# Side-chain swaps in an antibody Fv modelled against a phage tail assembly chaperone

The target is a tail assembly chaperone protein from an uncultured Caudovirales phage, possibly a single domain of it.

Target sequence (residues cited without a prefix): MITWKITQCDRLTADGFITTAHWTATAVDENYVASIYSTCSFAEGVLSIPYDEVTEQDVLNWCWASGVDKDTTESALAAQIELQKNPVQATGVPWSN

Starting Fv (heavy chain H: and light chain L:, each numbered sequentially): VH: EVQLVESGGGLVQPGGSLRLSCAASEFTFSSYYMSWVRQAPGKGLEWVSVIDYDGTTYYADSVKGRFTISRDNSKNTLYLQMNSLRAEDTGVYYCARSYSSPLDYWGQGTLVTVSS VL: DIQMTQSPSSLSASVGDRVTITCQASQDVLKYLNWYQQKPGKAPKLLIFDANKLQTGVPSRFSASGSGTDFTFTISSLQPEDIATYYCHQSFSVYQTFGQGTRLEIK

Predicted starting complex, target first:
């Protein structure tokens, strides 16, 4: 399961326009975790929703429409989980349990 | 201007402990991810740990279980508690911050030497 | 871990030369590939982030390209002050990794 979150919005104080959204995407499978954090910037424009009325889902939708590739990001996180489950390198000695 | 100042490095015997500090100023510390990155003498950079602004932590396999990253946002300070130190932990320890995911500002580092 | 392999490990070039360094990731890191410069005795400095974007204050002779697993860093005309070790860094994962570094010297 992959959980997306908006962790911070940077805004213009004059009108509340969100200039940058900070986001995370986290995949969890049992005790395996893959996570990424980054930002999405928005070009200046006319406010369509007052700042006080913006929801987390609104900002996520704006990020996904503005260059954050949801499907590719989720596929890469899943690949990292798979590498944790099936590593290509390991450390140990053959004579221990 | 952004400032990150590490302290707490020194000489320690194998099996010993040290606590590193990184004092941050001139930015909103609580809004940034913070990382420790180390560099053994004459070697490359090795990521050690990162902490998000909520206190969620991630560690390199080489230090997991021995090192603990923490932050005190009221003091604008990042910490690294290093236990069970080994010779291979010797190096310069940098603190670094990230606004998105690149490490955009680095401290000048503090030297840790683990030697008999 | 996502392995990062840089080539070459070291190189020597003349002032004015075009210098190219490559970085290969063991799995897709999308655009989350960054380049750092470390001068002798100094902390690393971010030069390029998100595969190809110059950090503020970085001269335009530095550039980079690539996505996915194959990335290239270029100095278009080498200057004497560019003597340093250069590192690539994937930040796709919170479990970050660096390439082993490329030491650049002036002939």
């Amino acid at each position: 399961m992959i959980t997306w979150k908006i962790t911070q919005c940077d805004r213009l104080t004059a009108d509340g326009f969100i200039t940058t959204a900070h986001w995370t995407a986290t995949a969890v499978d049992e005790n395996y975790v893959a996570s990424i954090y980054s930002t999405c910037s928005f070009a200046e424009g006319v406010l369509s929703i007052p700042y006080d009325e913006v929801t987390e889902q609104d900002v996520l939708n704006w990020c996904w429409a503005s260059g954050v590739d949801k499907d590719t990001t989720e596929s890469a996180l899943a690949a990292q989980i798979e590498l944790q489950k099936n590593p290509v390198q390991a450390t140990g000695v053959p004579w221990s349990n | 201007e952004v400032q990150l100042v590490e302290s707490g490095g020194g000489l320690v015997q194998p099996g010993g402990s040290l606590r590193l500090s990184c004092a941050a100023s001139e930015f909103t510390f609580s809004s940034y991810y913070m990382s420790w990155v180390r560099q053994a003498p004459g070697k490359g950079l090795e990521w050690v740990s990162v902490i998000d602004y909520d206190g969620t932590t991630y560690y390199a396999d080489s230090v997991k279980g021995r090192f603990t990253i923490s932050r005190d946002n009221s003091k604008n300070t990042l910490y690294l508690q290093m236990n069970s130190l080994r010779a291979e932990d010797t190096g310069v320890y940098y603190c670094a911050r990230s606004y998105s995911s690149p490490l955009d500002y680095w401290g000048q580092g503090t030297l840790v030497t683990v030697s008999s | 871990d996502i392995q990062m392999t840089q080539s070459p490990s070291s190189l020597s070039a003349s002032v004015g030369d075009r210098v190219t360094i490559t970085c290969q990731a063991s799995q897709d890191v999308l655009k989350y590939l960054n380049w750092y410069q470390q001068k002798p005795g100094k902390a690393p400095k971010l030069l390029i982030f998100d595969a190809n974007k110059l950090q503020t204050g970085v001269p335009s002779r530095f550039s980079a390209s690539g996505s996915g697993t194959d990335f290239t860093f270029t100095i278009s005309s080498l200057q004497p002050e560019d003597i340093a070790t250069y590192y690539c860094h994937q930040s796709f994962s919170v479990y970050q990794t660096f390439g082993q570094g490329t030491r650049l010297e002036i002939k």

Binding was never measured; every structure and outcome described here is a computed prediction.

Variant 1. The likely effect of L:Tyr32→Ile was far weaker predicted binding than that of the starting design. In CDR-L1, the tyrosine had packed against Ile36 and Ser38 on a strand of the target. With isoleucine, the complex could not be modelled reliably, so no new contacts could be assigned. Isoleucine is hydrophobic but shorter and branched close to the backbone, and it may have been unable to cover the surface that the flat ring did. The starting design remained the incumbent, the best design so far and the basis for the next swap.

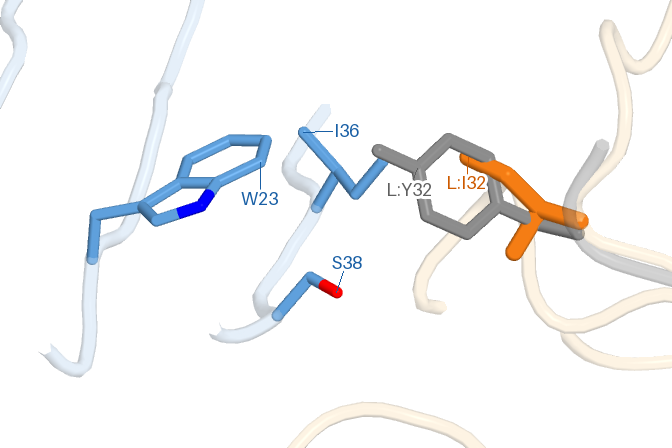
L:Tyr32→Ile laid onto the earlier design's pose near target Trp23, Ile36 and Ser38, with the old side chain gray, the new one orange and target residues blue. The close-ups each come from a single predicted structure, whose polar contacts are dashed; the text counts only contacts that most of the models share.

Variant 2. Where H:Tyr58→Gln and L:Tyr32→Ser were made together, the binder's predicted affinity fell sharply. H:Tyr58, in CDR-H2, had only grazed Ser35, whereas L:Tyr32 had rested on Ile36 and Ser38. The variant had no dependable placement on the target. Serine offers very little surface for packing, which makes the light-chain swap a plausible cause, but both rings were removed at once and their effects could not be separated. Neither swap was kept.

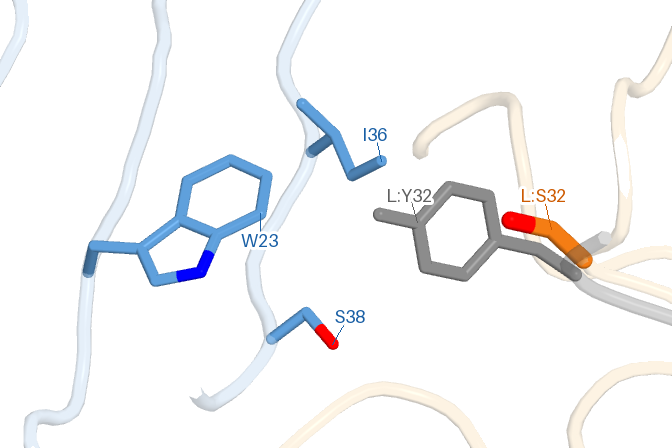
L:Tyr32→Ser laid onto the earlier design's pose, with target Trp23, Ile36 and Ser38.

Variant 3. H:Ser100→His left the binder's predicted binding far below the incumbent's. This CDR-H3 serine had sat against Thr39, further along the strand that carries Ile36 and Ser38. Once it became histidine, the model could not settle on a binding arrangement. A serine that already touches the target may have little room around it, and an imidazole ring would then crowd the strand. The serine was retained.

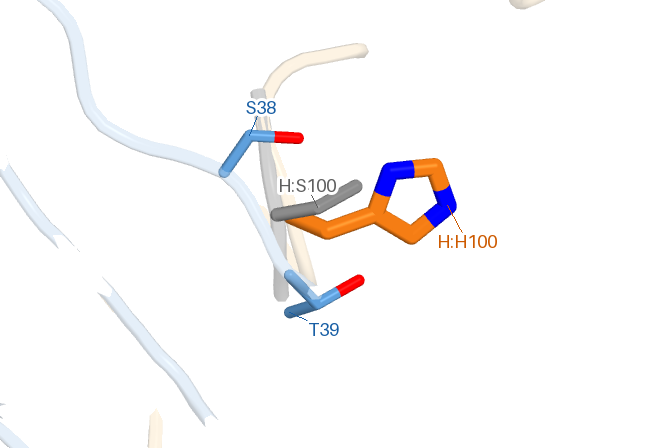
H:Ser100→His, with target Ser38 and Thr39.

Variant 4. L:Leu30→Lys is worth a look because it was predicted to impair binding severely. The leucine, in CDR-L1, had packed against Thr72 on a helix of the target, and the lysine variant yielded no trustworthy complex. Leucine can lie against the methyl group of a threonine without needing a polar partner. Lysine is more flexible and ends in a charge that is costly to shield from water, which may explain why it could not stand in. The swap was discarded.

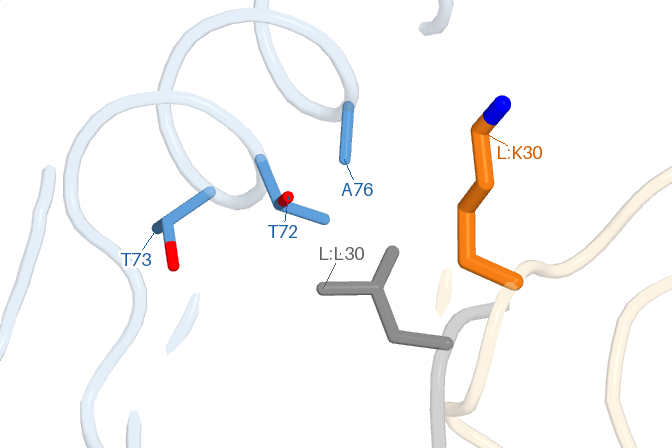
L:Leu30→Lys, with target Thr72, Thr73 and Ala76.

Variant 5. L:Leu30→Thr probably impaired binding too, and the predicted loss was large. The leucine's contact with Thr72 again gave way to an uncertain placement of the whole Fv. Threonine is uncharged, so charge alone could not account for both results at this position. A reading that fits lysine and threonine alike is that the site favors the shape and nonpolar bulk of leucine. The incumbent was unchanged.

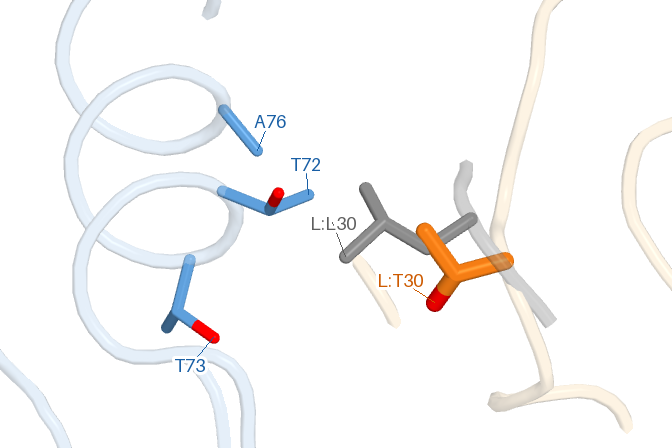
L:Leu30→Thr, with target Thr72, Thr73 and Ala76.

Variant 6. The likely effect of H:Tyr58→Asn was weaker predicted binding, a clear loss though smaller than the preceding ones. The tyrosine had brushed Ser35, and the shorter asparagine made no consistent contact with the target. So faint a contact does not readily explain the drop. The ring may also have supported neighboring binder residues, although the contacts with the target could not show this. H:Tyr58 stayed.

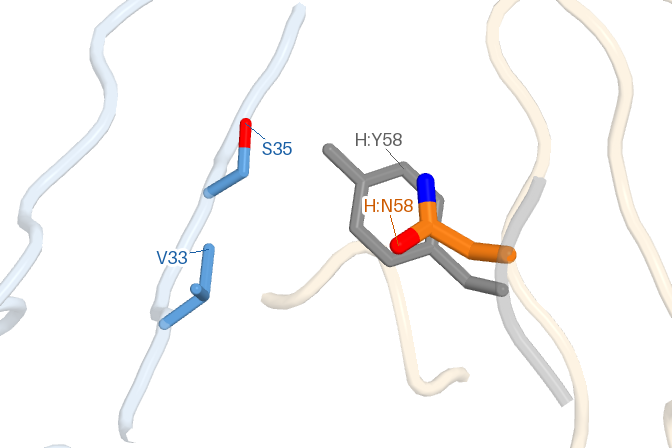
H:Tyr58→Asn, with target Val33 and Ser35.

Variant 7. Where L:Phe92→His was made, the computed affinity dropped steeply. This CDR-L3 phenylalanine had packed against Ile36 on the strand and against Ala76 and Leu77 on the helix, bridging the two elements. With histidine, no convincing complex emerged. Those target side chains are all nonpolar and offer no hydrogen-bonding partner to the nitrogens of an imidazole. The patch therefore seemed to call for a hydrophobic side chain, and a ring alone was not enough. Phenylalanine was retained.

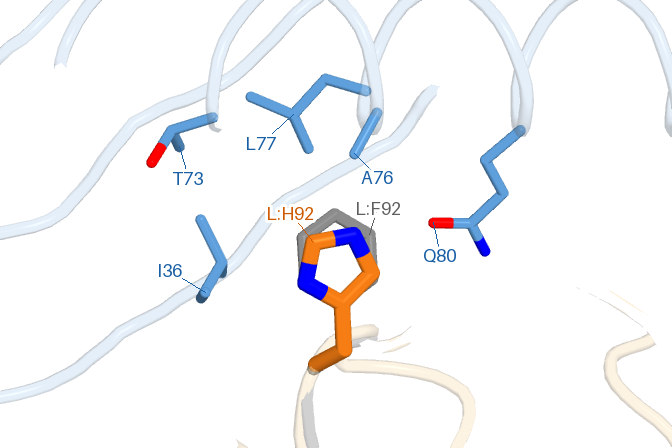
L:Phe92→His laid onto the earlier design's pose, with target Ile36, Thr73, Ala76, Leu77 and Gln80.

Variant 8. H:Tyr33→Asn put predicted binding well down on the incumbent's, by a large margin. In CDR-H1, the tyrosine had packed against the target's Tyr37, and without it the Fv could not be positioned with any certainty. Two aromatic rings can share a broad contact that excludes water. The small, polar amide of asparagine presumably could not replace that surface. The swap was not carried forward.

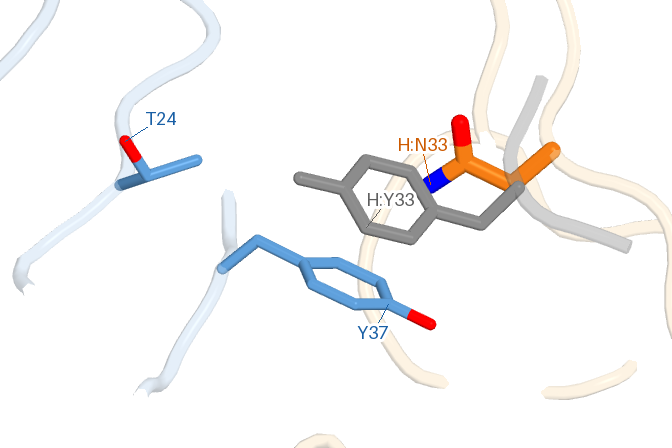
H:Tyr33→Asn, with target Thr24 and Tyr37.

Variant 9. The pairing of H:Tyr33→Glu with L:Tyr95→Leu is worth a look because it greatly impaired modelled binding. H:Tyr33 had lain against Tyr37, while L:Tyr95, in CDR-L3, had made only glancing contact with Val33 and Gln80. The variant's binding geometry was unresolved. Replacing an aromatic partner of Tyr37 with a carboxylate could explain the loss, in line with variant 8, but the leucine may have contributed too. Both swaps were dropped.

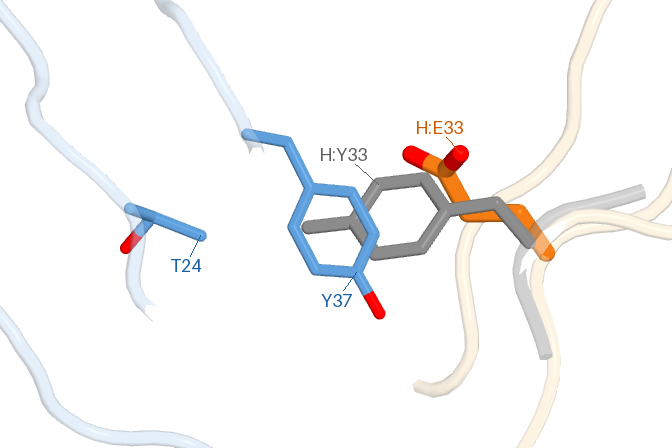
H:Tyr33→Glu, with target Thr24 and Tyr37.

Variant 10. L:Tyr32→His probably impaired binding heavily, according to the prediction. The packing of tyrosine on Ile36 and Ser38 was replaced by an arrangement too uncertain to interpret. Histidine keeps a flat ring, but one that is smaller and more polar. Since isoleucine had supplied hydrophobicity without a ring and had also fared badly, the position appeared to favor the combination of size, flatness and nonpolar surface found in tyrosine. The starting design was still the incumbent.

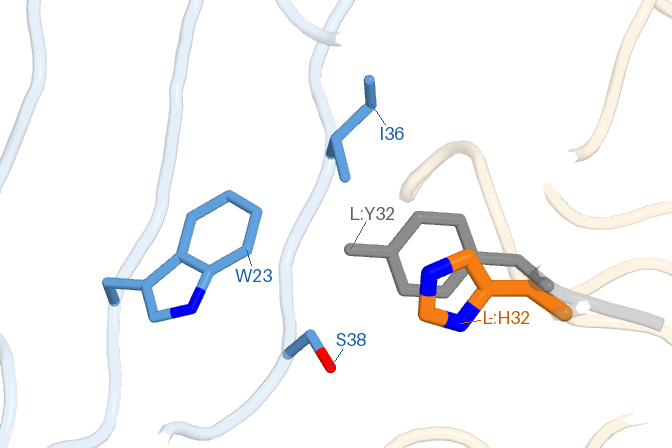
L:Tyr32→His, with target Trp23, Ile36 and Ser38.

Variant 11. The likely effect of H:Ser101→Asn was stronger predicted binding. The serine, in CDR-H3, had scarcely reached Tyr37. Asparagine formed a hydrogen bond to the backbone of Tyr37 and packed against Ser38. An exposed strand can present backbone groups that lack partners, and the slightly longer side chain apparently brought a polar group within reach of them. The swap added contacts at a position that had been contributing few, and this variant became the incumbent.

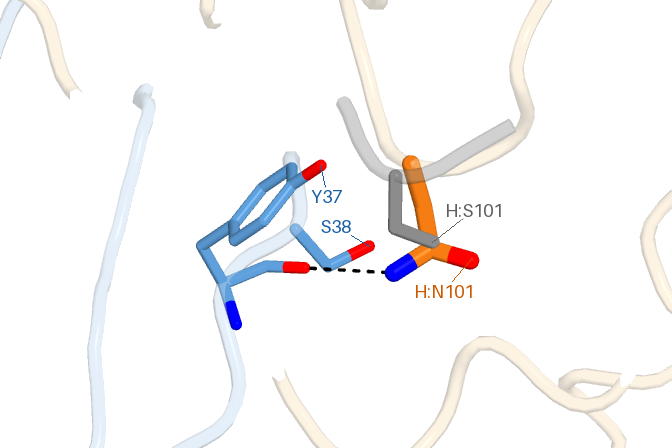
H:Ser101→Asn, with target Tyr37 and Ser38.

Variant 12. Where H:Tyr33→Asp and L:Tyr95→His were made in the new incumbent, predicted affinity declined greatly. H:Tyr33 had still been packed on Tyr37, and L:Tyr95 had lightly touched Val33 and Gln84. No reliable complex was obtained. Every replacement of H:Tyr33 had now substituted a polar or charged group for the ring, and each had come with a large loss, although only asparagine had been tested alone. The role of L:Tyr95 remained unknown because it was changed only alongside H:Tyr33. Neither swap was adopted.

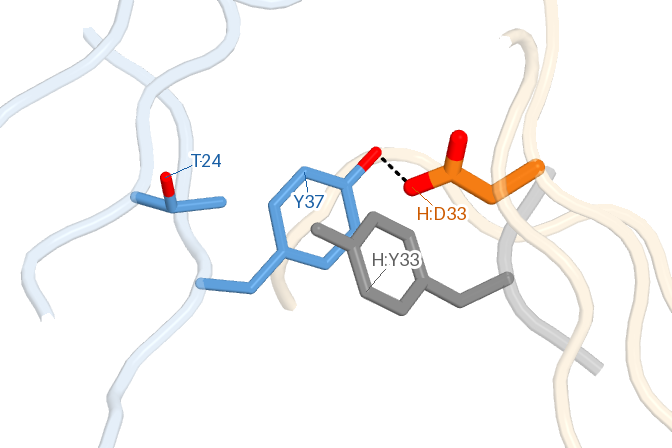
H:Tyr33→Asp, with target Thr24 and Tyr37.

Variant 13. H:Tyr53→Arg together with H:Ser98→Lys took predicted binding above the incumbent's. In CDR-H2, H:Tyr53 had packed against Thr7 and His22 and hydrogen-bonded to His22, whereas the arginine hydrogen-bonded to Thr7. In CDR-H3, H:Ser98 had hydrogen-bonded to Tyr37, which the lysine only skimmed. Elsewhere, H:Tyr99 lost its hydrogen bond to Asp10 and L:Val94 stopped packing on Tyr37. The unchanged H:Ser100, however, gained hydrogen bonds to Ser38, to the backbone of Thr39 and, through its own backbone, to Tyr37. The swapped residues' own contacts did not explain the gain, which may have come from CDR-H3 settling more closely along the strand. Neither swap could be credited alone, and both passed into the new incumbent.

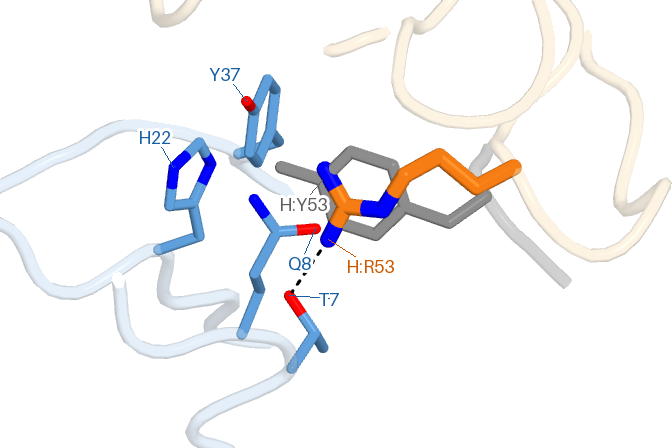
H:Tyr53→Arg, with target Thr7, Gln8, His22 and Tyr37.

Variant 14. L:Tyr32→Ile is worth a second look because, in this altered background, it again caused a large loss of predicted binding. The tyrosine had packed on Ile36, and the isoleucine had no persistent contact with the target. H:Asn101 also lost its hydrogen bond to the Tyr37 backbone and its packing on Ser38. H:Arg53 gained a hydrogen bond to His22 and H:Lys98 packed on Tyr37, but these evidently did not compensate. The pattern suggested that the light-chain ring both covered Ile36 and helped to hold CDR-H3 against the strand. The incumbent stood.

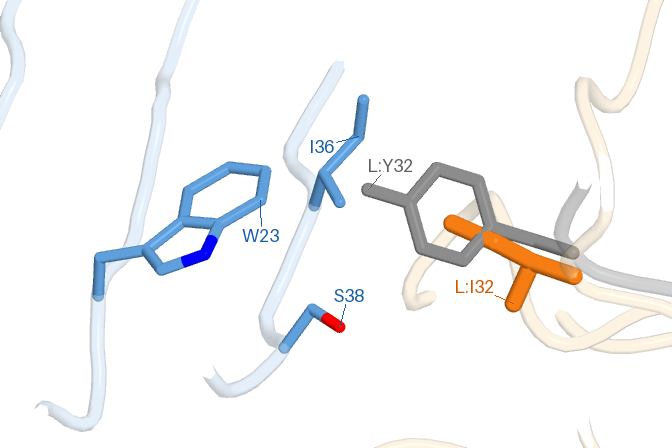
L:Tyr32→Ile, with target Trp23, Ile36 and Ser38.

Variant 15. H:Asn101→Asp probably improved binding, as predicted against the incumbent. The asparagine had hydrogen-bonded to the Tyr37 backbone and to Ser38, on which it also packed. Aspartate kept only the hydrogen bond to Ser38. Its carboxylate is a good acceptor for a serine hydroxyl but cannot donate as an amide does, which may account for the lost backbone bond. Elsewhere, H:Arg53 gained a hydrogen bond to His22, and L:Gln27 gained one to the backbone of Ala76. The benefit may thus have come from a stronger bond to Ser38, a small adjustment of the whole interface, or both. The swap was kept.

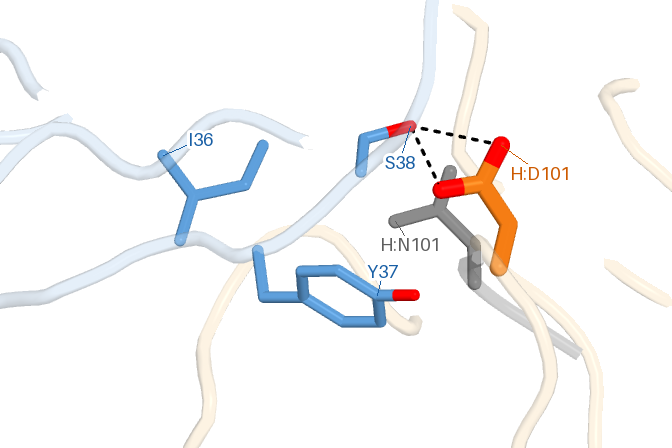
H:Asn101→Asp, with target Ile36, Tyr37 and Ser38.

Variant 15 was the best design overall, with far stronger predicted binding than the start and a confidently modelled interface. It carried H:Tyr53→Arg, H:Ser98→Lys and H:Ser101→Asp, the last reached by way of asparagine, and its light chain was unchanged.

Final sequence: VH: EVQLVESGGGLVQPGGSLRLSCAASEFTFSSYYMSWVRQAPGKGLEWVSVIDRDGTTYYADSVKGRFTISRDNSKNTLYLQMNSLRAEDTGVYYCARKYSDPLDYWGQGTLVTVSS VL: DIQMTQSPSSLSASVGDRVTITCQASQDVLKYLNWYQQKPGKAPKLLIFDANKLQTGVPSRFSASGSGTDFTFTISSLQPEDIATYYCHQSFSVYQTFGQGTRLEIK

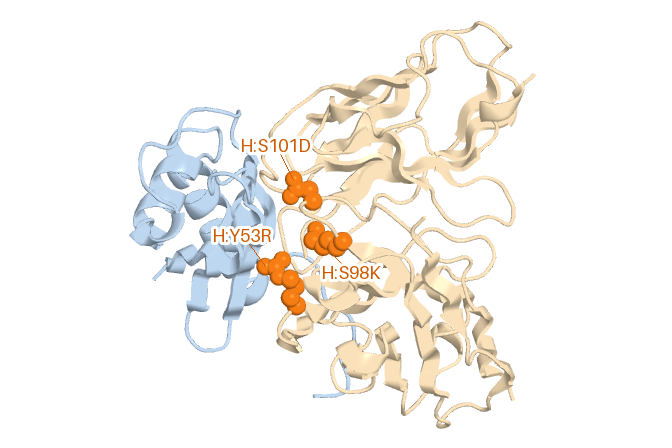
The whole final complex, with the target pale blue, the binder pale orange and the side chains that differ from the start shown as orange spheres.

The predictions favor a binder that grips the target strand from Ser35 to Thr39 and the nearby helix with large aromatic or nonpolar side chains. These were H:Tyr33 on Tyr37, L:Tyr32 on Ile36, L:Phe92 across Ile36, Ala76 and Leu77, and L:Leu30 on Thr72. L:Val94 added packing and a backbone-to-backbone hydrogen bond at Ser35, and H:Tyr99 packed on His22, though neither was varied. At the rim, L:Gln27 bonded to the Ala76 backbone, while the framework residues L:Ile2 and L:Gln3 met Gln80 and Gln89, respectively.

Around Ser38 and Thr39, the predictions favor compact hydrogen-bonding side chains: serine at H:100, and aspartate ahead of asparagine and serine at H:101. Arginine at H:53 suited the polar Thr7 and His22, but its benefit was seen only together with lysine at H:98. The predictions argue against a bulky ring at H:100, isoleucine at L:32, and polar or charged replacements at H:33, L:30, L:32 and L:92. They also favor leaving the tyrosine at H:58, slight as its contact with the target appeared.